Scientist: How does a nanobody hold on to a surface where aromatic and threonine side chains on strands lie beside a loop rich in acids? That is the problem at this site on a DUF4087 domain-containing protein from Roseibium.

The target sequence is: MDGNWKIFRAAGLSVFLTGALGSGWAAAAETRCGWIQNPTPGNWWFTDADETWTIRTQGTPWEPLGMDRIGDISAGDYRKSNGNYGYGCACAEADTSIYEGEPYITAIHSFTQIPLSRCDSDPALAQ

The starting nanobody is: QVQLVESGGGLVQPGRSLRLSCAASGYPFSILYMAWYRQAPGKQRELVASIKHNGRTNYADSVKGRFTISRDNGKNTVYLQMNSLKPEDTAVYYCNVLRFGYWGQGTQVTVSS

Colleague: In general, it has to cover the rings while giving any buried polar group a partner to replace water. The structures here are computed, and every effect on binding comes from a calculated assessment of the interface rather than a measurement. Numbering runs sequentially along each chain, not by an antibody scheme. Each variant is compared with the template, meaning the best design so far. Initially that is the starting nanobody, which has no reliable placement on the target.

Scientist: What happens with Pro28Thr, in the binder's CDR1 loop?

Colleague: With the placement uncertain, Pro28 has no known partners. The substitution is predicted to be harmful. Threonine frees the backbone from proline's ring and adds a hydroxyl, but the variant has no dependable position either, so no contact explains the loss.

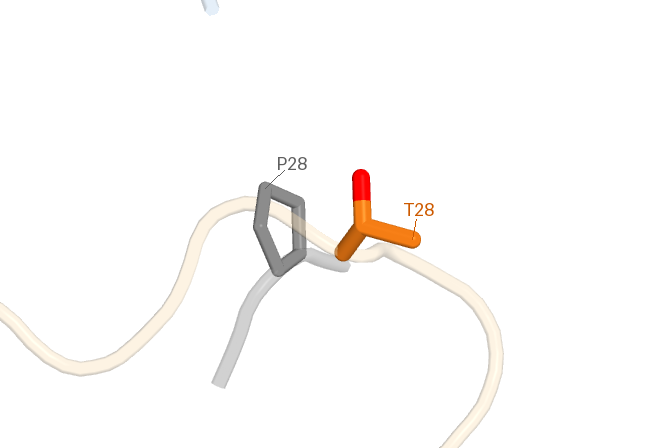
Pro28Thr is shown with the old binder laid onto the new pose, the old side chain gray and the new one orange; target residues, blue in close-ups, are too distant to appear. Dashes in these pictures mark polar contacts in a single prediction; the text counts only contacts that most of the models share.

Scientist: And trimming a side chain in the same loop, with Ile31Ala?

Colleague: Ile31 cannot be assigned contacts in this template. Alanine is predicted to be harmful, and the docking stays uncertain. Losing the branched hydrocarbon may leave less surface to bury, though that is only an inference from chemistry.

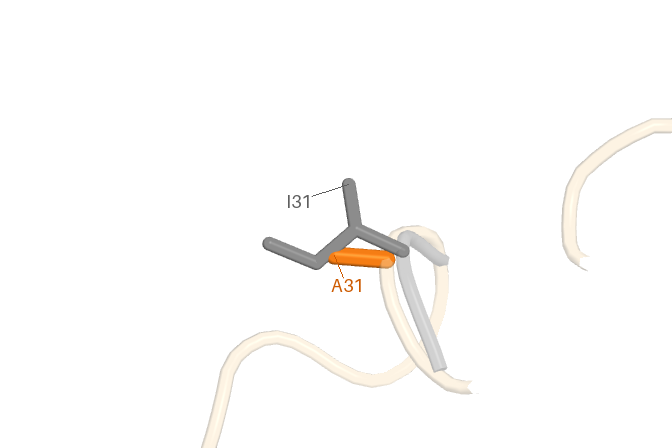
Ile31Ala is shown with the old binder laid onto the new pose and no target residue near enough to draw.

Scientist: What about Asn54Gly, in CDR2?

Colleague: What Asn54 touches is unresolved, and its replacement is predicted to be harmful. The variant gives no trustworthy interface. Glycine removes an amide capable of hydrogen bonding and loosens the backbone, and either might matter.

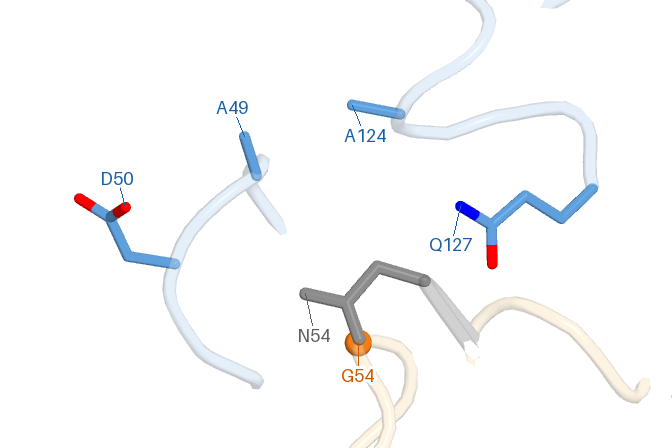
Asn54Gly is shown with target residues Ala49, Asp50, Ala124 and Gln127.

Scientist: Arg99Tyr exchanges a charge for a ring in CDR3. How does it fare?

Colleague: Arg99 has no established partner at this stage. Tyrosine is predicted to be harmless, leaving things about level, so the template keeps arginine. Neither version settles convincingly on the target, which limits what the tie tells us.

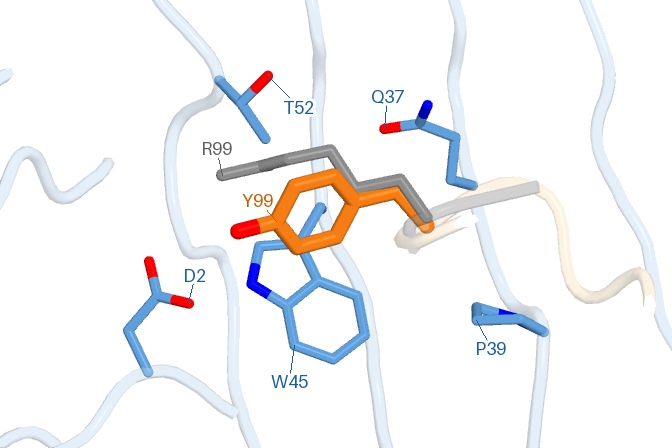
Arg99Tyr is shown with target Asp2, Gln37, Pro39, Trp45 and Thr52, the old binder overlaid on the new pose.

Scientist: What does Tyr27Gln do in CDR1?

Colleague: The neighbours of Tyr27 on the target are undetermined. Exchanging its ring for a flexible amide is predicted to be harmful. Perhaps the aromatic surface is useful, but there is no credible complex in which to check.

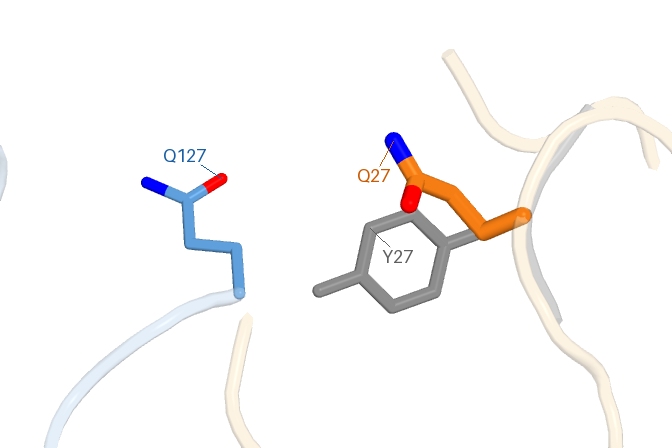
Tyr27Gln is shown with target Gln127, the old binder overlaid on the new pose.

Scientist: How about Tyr33Phe, at the end of that loop?

Colleague: Tyr33 likewise has no contacts to rely on. This substitution is predicted to be harmful, with the placement still unsettled. It removes the hydroxyl and keeps the bulk, which might mean that a polar group is of some use there.

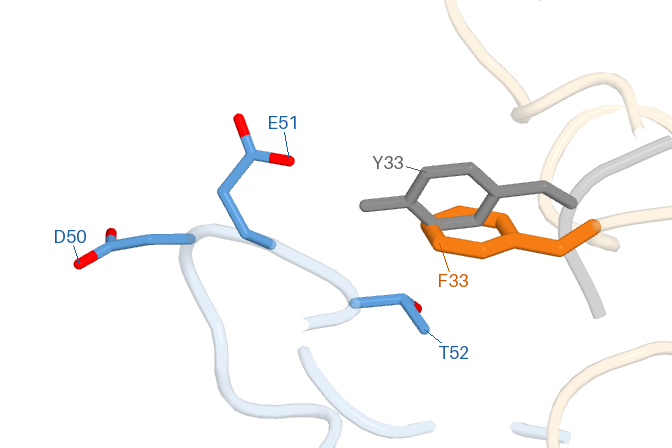
Tyr33Phe is shown beside target Asp50, Glu51 and Thr52.

Scientist: And the same exchange at binder position 27, Tyr27Phe?

Colleague: Again, I can name no partner for the tyrosine. Phenylalanine is predicted to be harmful, and no clear binding mode emerges. Taken with glutamine, this suggests that neither a ring nor a polar tip alone replaces tyrosine.

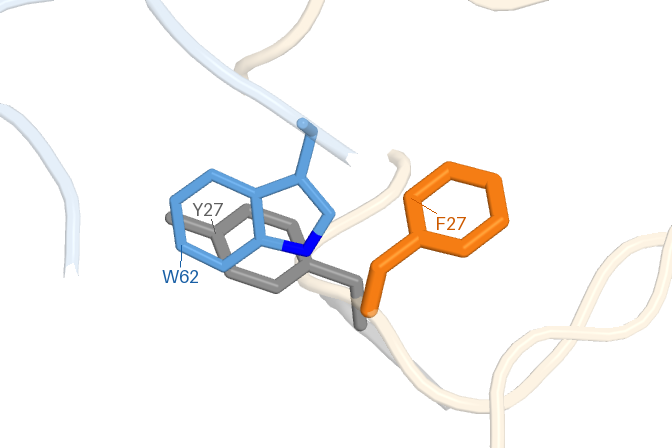
Tyr27Phe is shown with target Trp62, the old binder superimposed on the new pose.

Scientist: What if that side chain is short and polar, as in Tyr27Asn?

Colleague: Starting from the same unplaced tyrosine, asparagine is predicted to be harmful. Its contacts are just as uncertain, but the result fits a preference for tyrosine's combination of ring and hydroxyl.

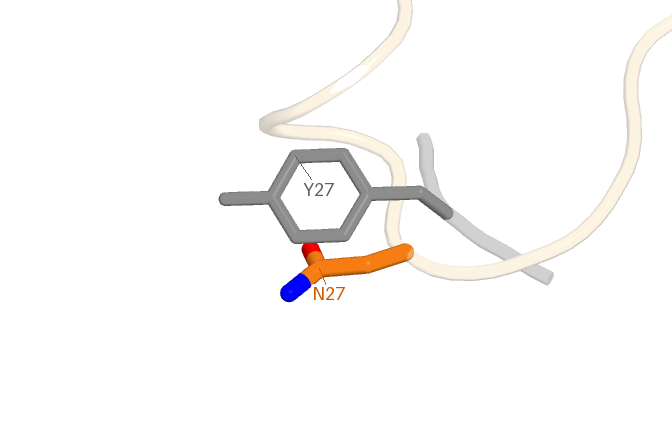
Tyr27Asn is shown with the old binder superimposed on the new pose and no target residue within drawing range.

Scientist: What comes of Arg56Phe, in CDR2?

Colleague: Arg56 has no identifiable partner in this template. The variant's phenylalanine is predicted to be harmful, and the orientation remains doubtful. Giving up a positive charge could be costly against an acidic target. The starting nanobody is still the template.

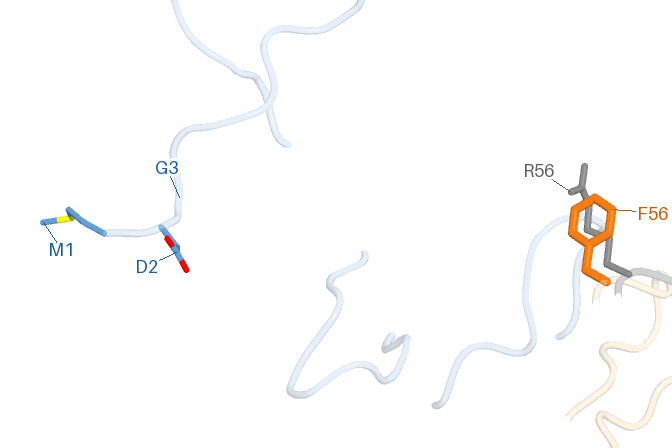
Arg56Phe is shown near target Met1, Asp2 and Gly3.

Scientist: How does Tyr33Asn fare in CDR1?

Colleague: As before, the contacts of Tyr33 are unknown. Asparagine is predicted to be helpful by a large margin, and this variant becomes the template. The nanobody now takes a well-defined position, with its Asn33 hydrogen bonding to target Thr52. Since phenylalanine does worse than tyrosine, the likely preference is for something both small and polar. A ring may obstruct the close approach that a short amide allows.

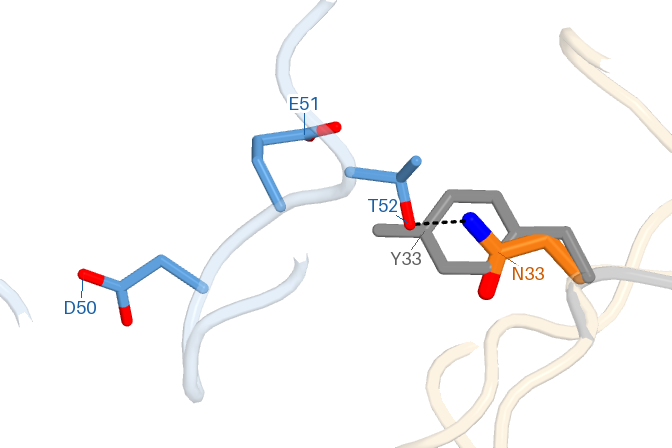
Tyr33Asn is shown beside target Asp50, Glu51 and Thr52.

Scientist: With Asn33 in place, what does the charge reversal Arg99Asp do in CDR3?

Colleague: Arg99 now rests against target Trp45 and Pro103 and forms salt bridges with target Glu51 and Glu102. The substitution is predicted to be helpful and joins the template. Asp99 lies against target Trp45 and Thr52, and those salt bridges are gone.

The contacts alone do not explain the gain. Possibly the shorter side chain fits more easily, while exposed salt bridges repay little of the cost of immobilising arginine. The neutral tyrosine result comes from a template without a settled position, so it hardly tests that idea.

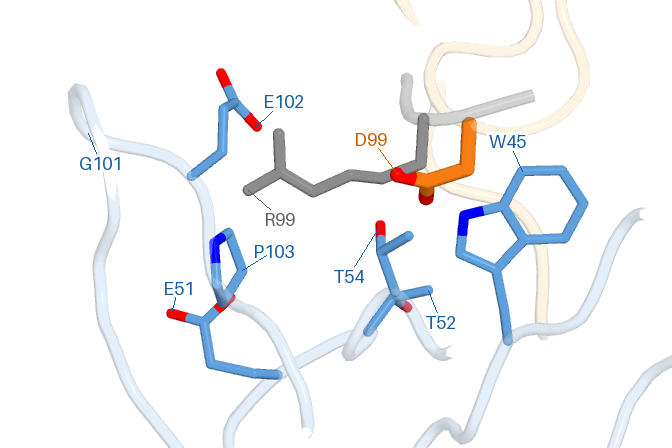
Arg99Asp is shown among target residues including Trp45, Glu51, Thr52, Glu102 and Pro103.

Scientist: What does Pro28Thr do on this template?

Colleague: Here the binder's Pro28 sits against target Tyr87. This time threonine is predicted to be helpful, and it is carried forward. Thr28 keeps that packing, hydrogen bonds to target Arg79 and Tyr87, and also bonds to Tyr87 through its backbone. Over in CDR2, binder His53 gains a main-chain hydrogen bond with the backbone of target Gln127.

Threonine offers a hydroxyl and a backbone NH, both of which proline lacks. Since the same substitution sets back the starting nanobody, those groups probably pay off only once the loop is held near suitable partners.

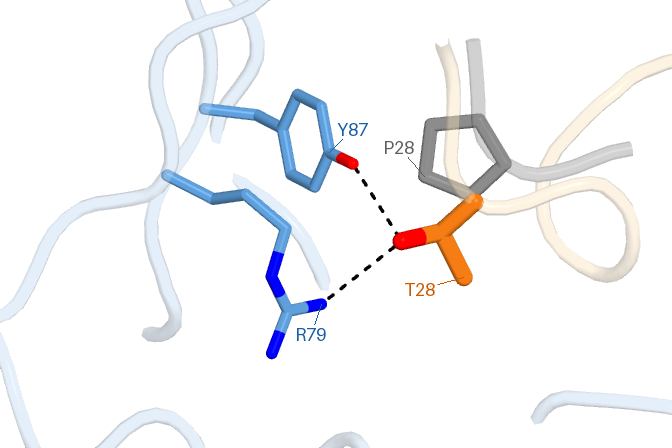
Pro28Thr is shown with target Arg79 and Tyr87.

Scientist: What about Gly55Ser, in CDR2?

Colleague: Gly55 only grazes target Gln127. Serine is predicted to be harmless but brings no real gain, so glycine stays. Ser55 makes the same glancing contact, while the backbone bond between binder His53 and target Gln127 disappears. That suggests this bond is not decisive by itself.

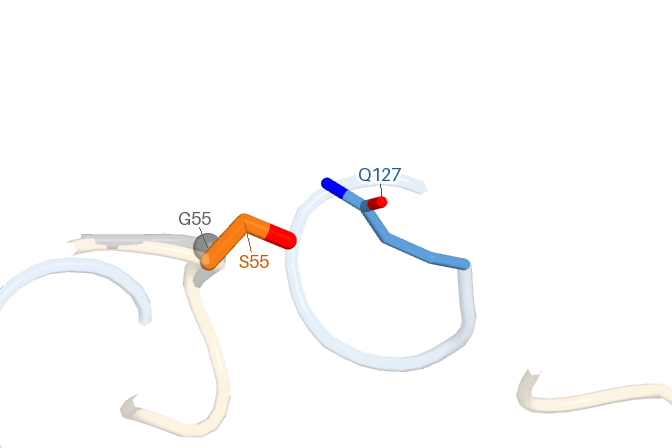
Gly55Ser is shown next to target Gln127.

Scientist: And adding a methyl group in CDR1, with Gly26Ala?

Colleague: Gly26 just brushes target Ser81. Alanine is predicted to be severely harmful, and the template is unchanged. The nanobody can no longer be placed reliably. So light a contact hardly explains this, but glycine can adopt backbone angles that alanine disfavors, and the loop may need them to present its next residues.

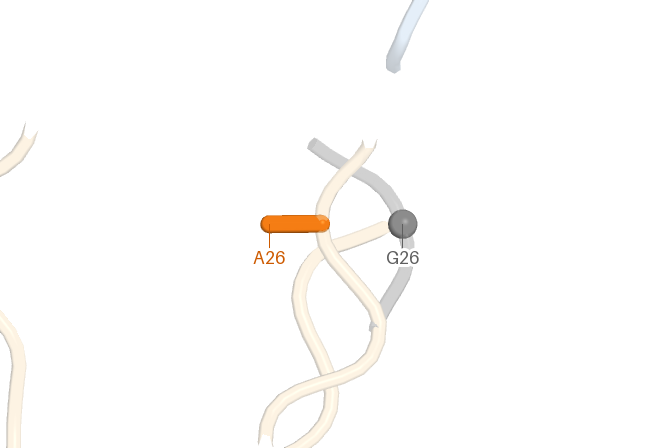
Gly26Ala is shown with the variant laid onto the earlier design's pose and no target residue close enough to draw.

Scientist: Next door, Tyr27His exchanges one ring for another. What follows?

Colleague: In this template, binder Tyr27 hydrogen bonds to target Gln37 and nestles against target Ser81 and Tyr87. The substitution is predicted to be very harmful, so tyrosine stays. With histidine, the defined binding mode is lost. Its smaller ring probably cannot provide both the packing and the reach to Gln37. The glutamine, asparagine and phenylalanine variants agree with that reading, although their template has no clear interface.

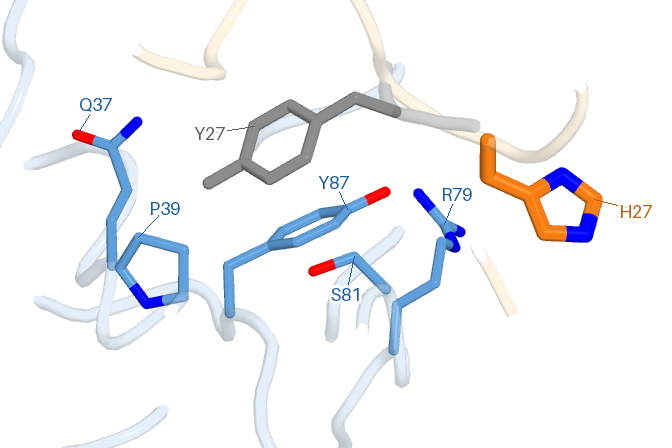
Tyr27His is shown with target Gln37, Pro39, Arg79, Ser81 and Tyr87.

Scientist: What does Tyr102Phe do in CDR3?

Colleague: Tyr102 makes only faint contact with target Pro39 and Thr40. Removing its hydroxyl is predicted to be harmless, with too little difference to change the template. Phe102 leans on target Thr40. Elsewhere, binder Tyr27 gains packing against target Gln37 and Pro39, and binder Lys52 gains a salt bridge to target Glu51. The hydroxyl seems dispensable, and the added contacts bring no clear advantage.

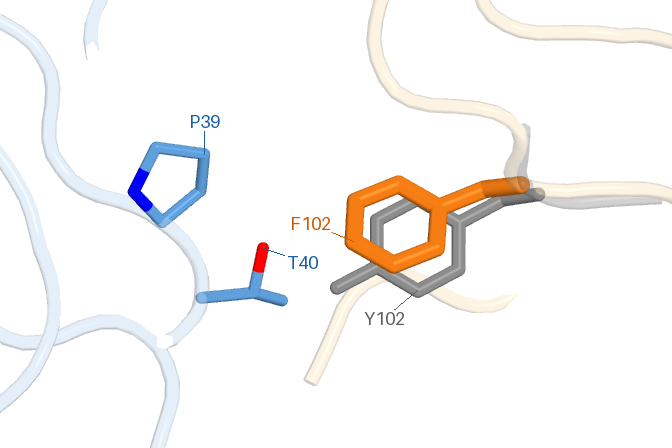
Tyr102Phe is shown with target Pro39 and Thr40.

Scientist: Which design comes out best overall?

Colleague: The one carrying Tyr33Asn, Arg99Asp and Pro28Thr. It is predicted to be far better than the start and has a confidently modelled interface.

Its sequence is: QVQLVESGGGLVQPGRSLRLSCAASGYTFSILNMAWYRQAPGKQRELVASIKHNGRTNYADSVKGRFTISRDNGKNTVYLQMNSLKPEDTAVYYCNVLDFGYWGQGTQVTVSS

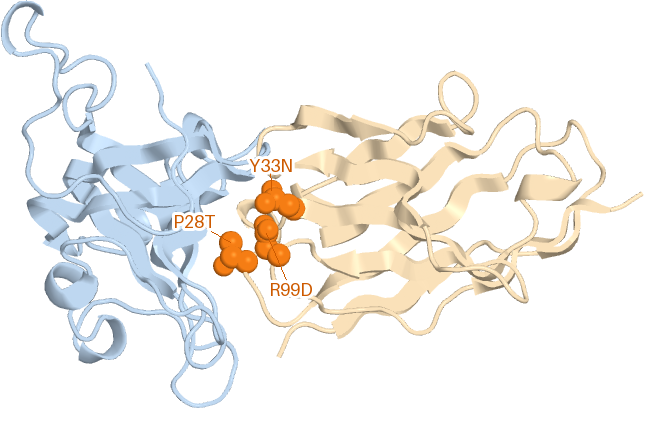
The whole final complex is shown with the target pale blue, the binder pale orange and the side chains that differ from the start as orange spheres.

Scientist: So what does this target want from a binder?

Colleague: The predictions favor a closely fitted CDR1. That means a small polar residue at binder position 33 facing target Thr52 and, once the nanobody is seated, threonine at 28 to bond with target Arg79 and Tyr87. They also favor glycine at 26 and tyrosine at 27, reaching target Gln37. In CDR3, short aspartate at 99 is preferred to arginine beside target Trp45.

Nonpolar cover comes from binder Ile31, against target Trp35, Thr47 and Tyr87, and from binder Phe100, against target Pro39 and Trp45. CDR2 meets the target's acidic loop: binder His53 bonds to the backbone of Asp48, binder Asn54 to those of Ala49 and Asp50, and binder Arg56 pairs with Glu51. Framework Gln1 also contacts target Ser81 and Asn82. Support for these roles is weaker, since binder positions 1, 53 and 100 are never varied, and 31, 54 and 56 only without a settled interface.

The predictions argue against a bulky ring at binder position 33, even a methyl at 26, and the tested replacements for Tyr27, while 55 and 102 tolerate modest changes. Overall, they favor side chains of the right size with well-placed hydrogen bonds over simply adding contacts or salt bridges.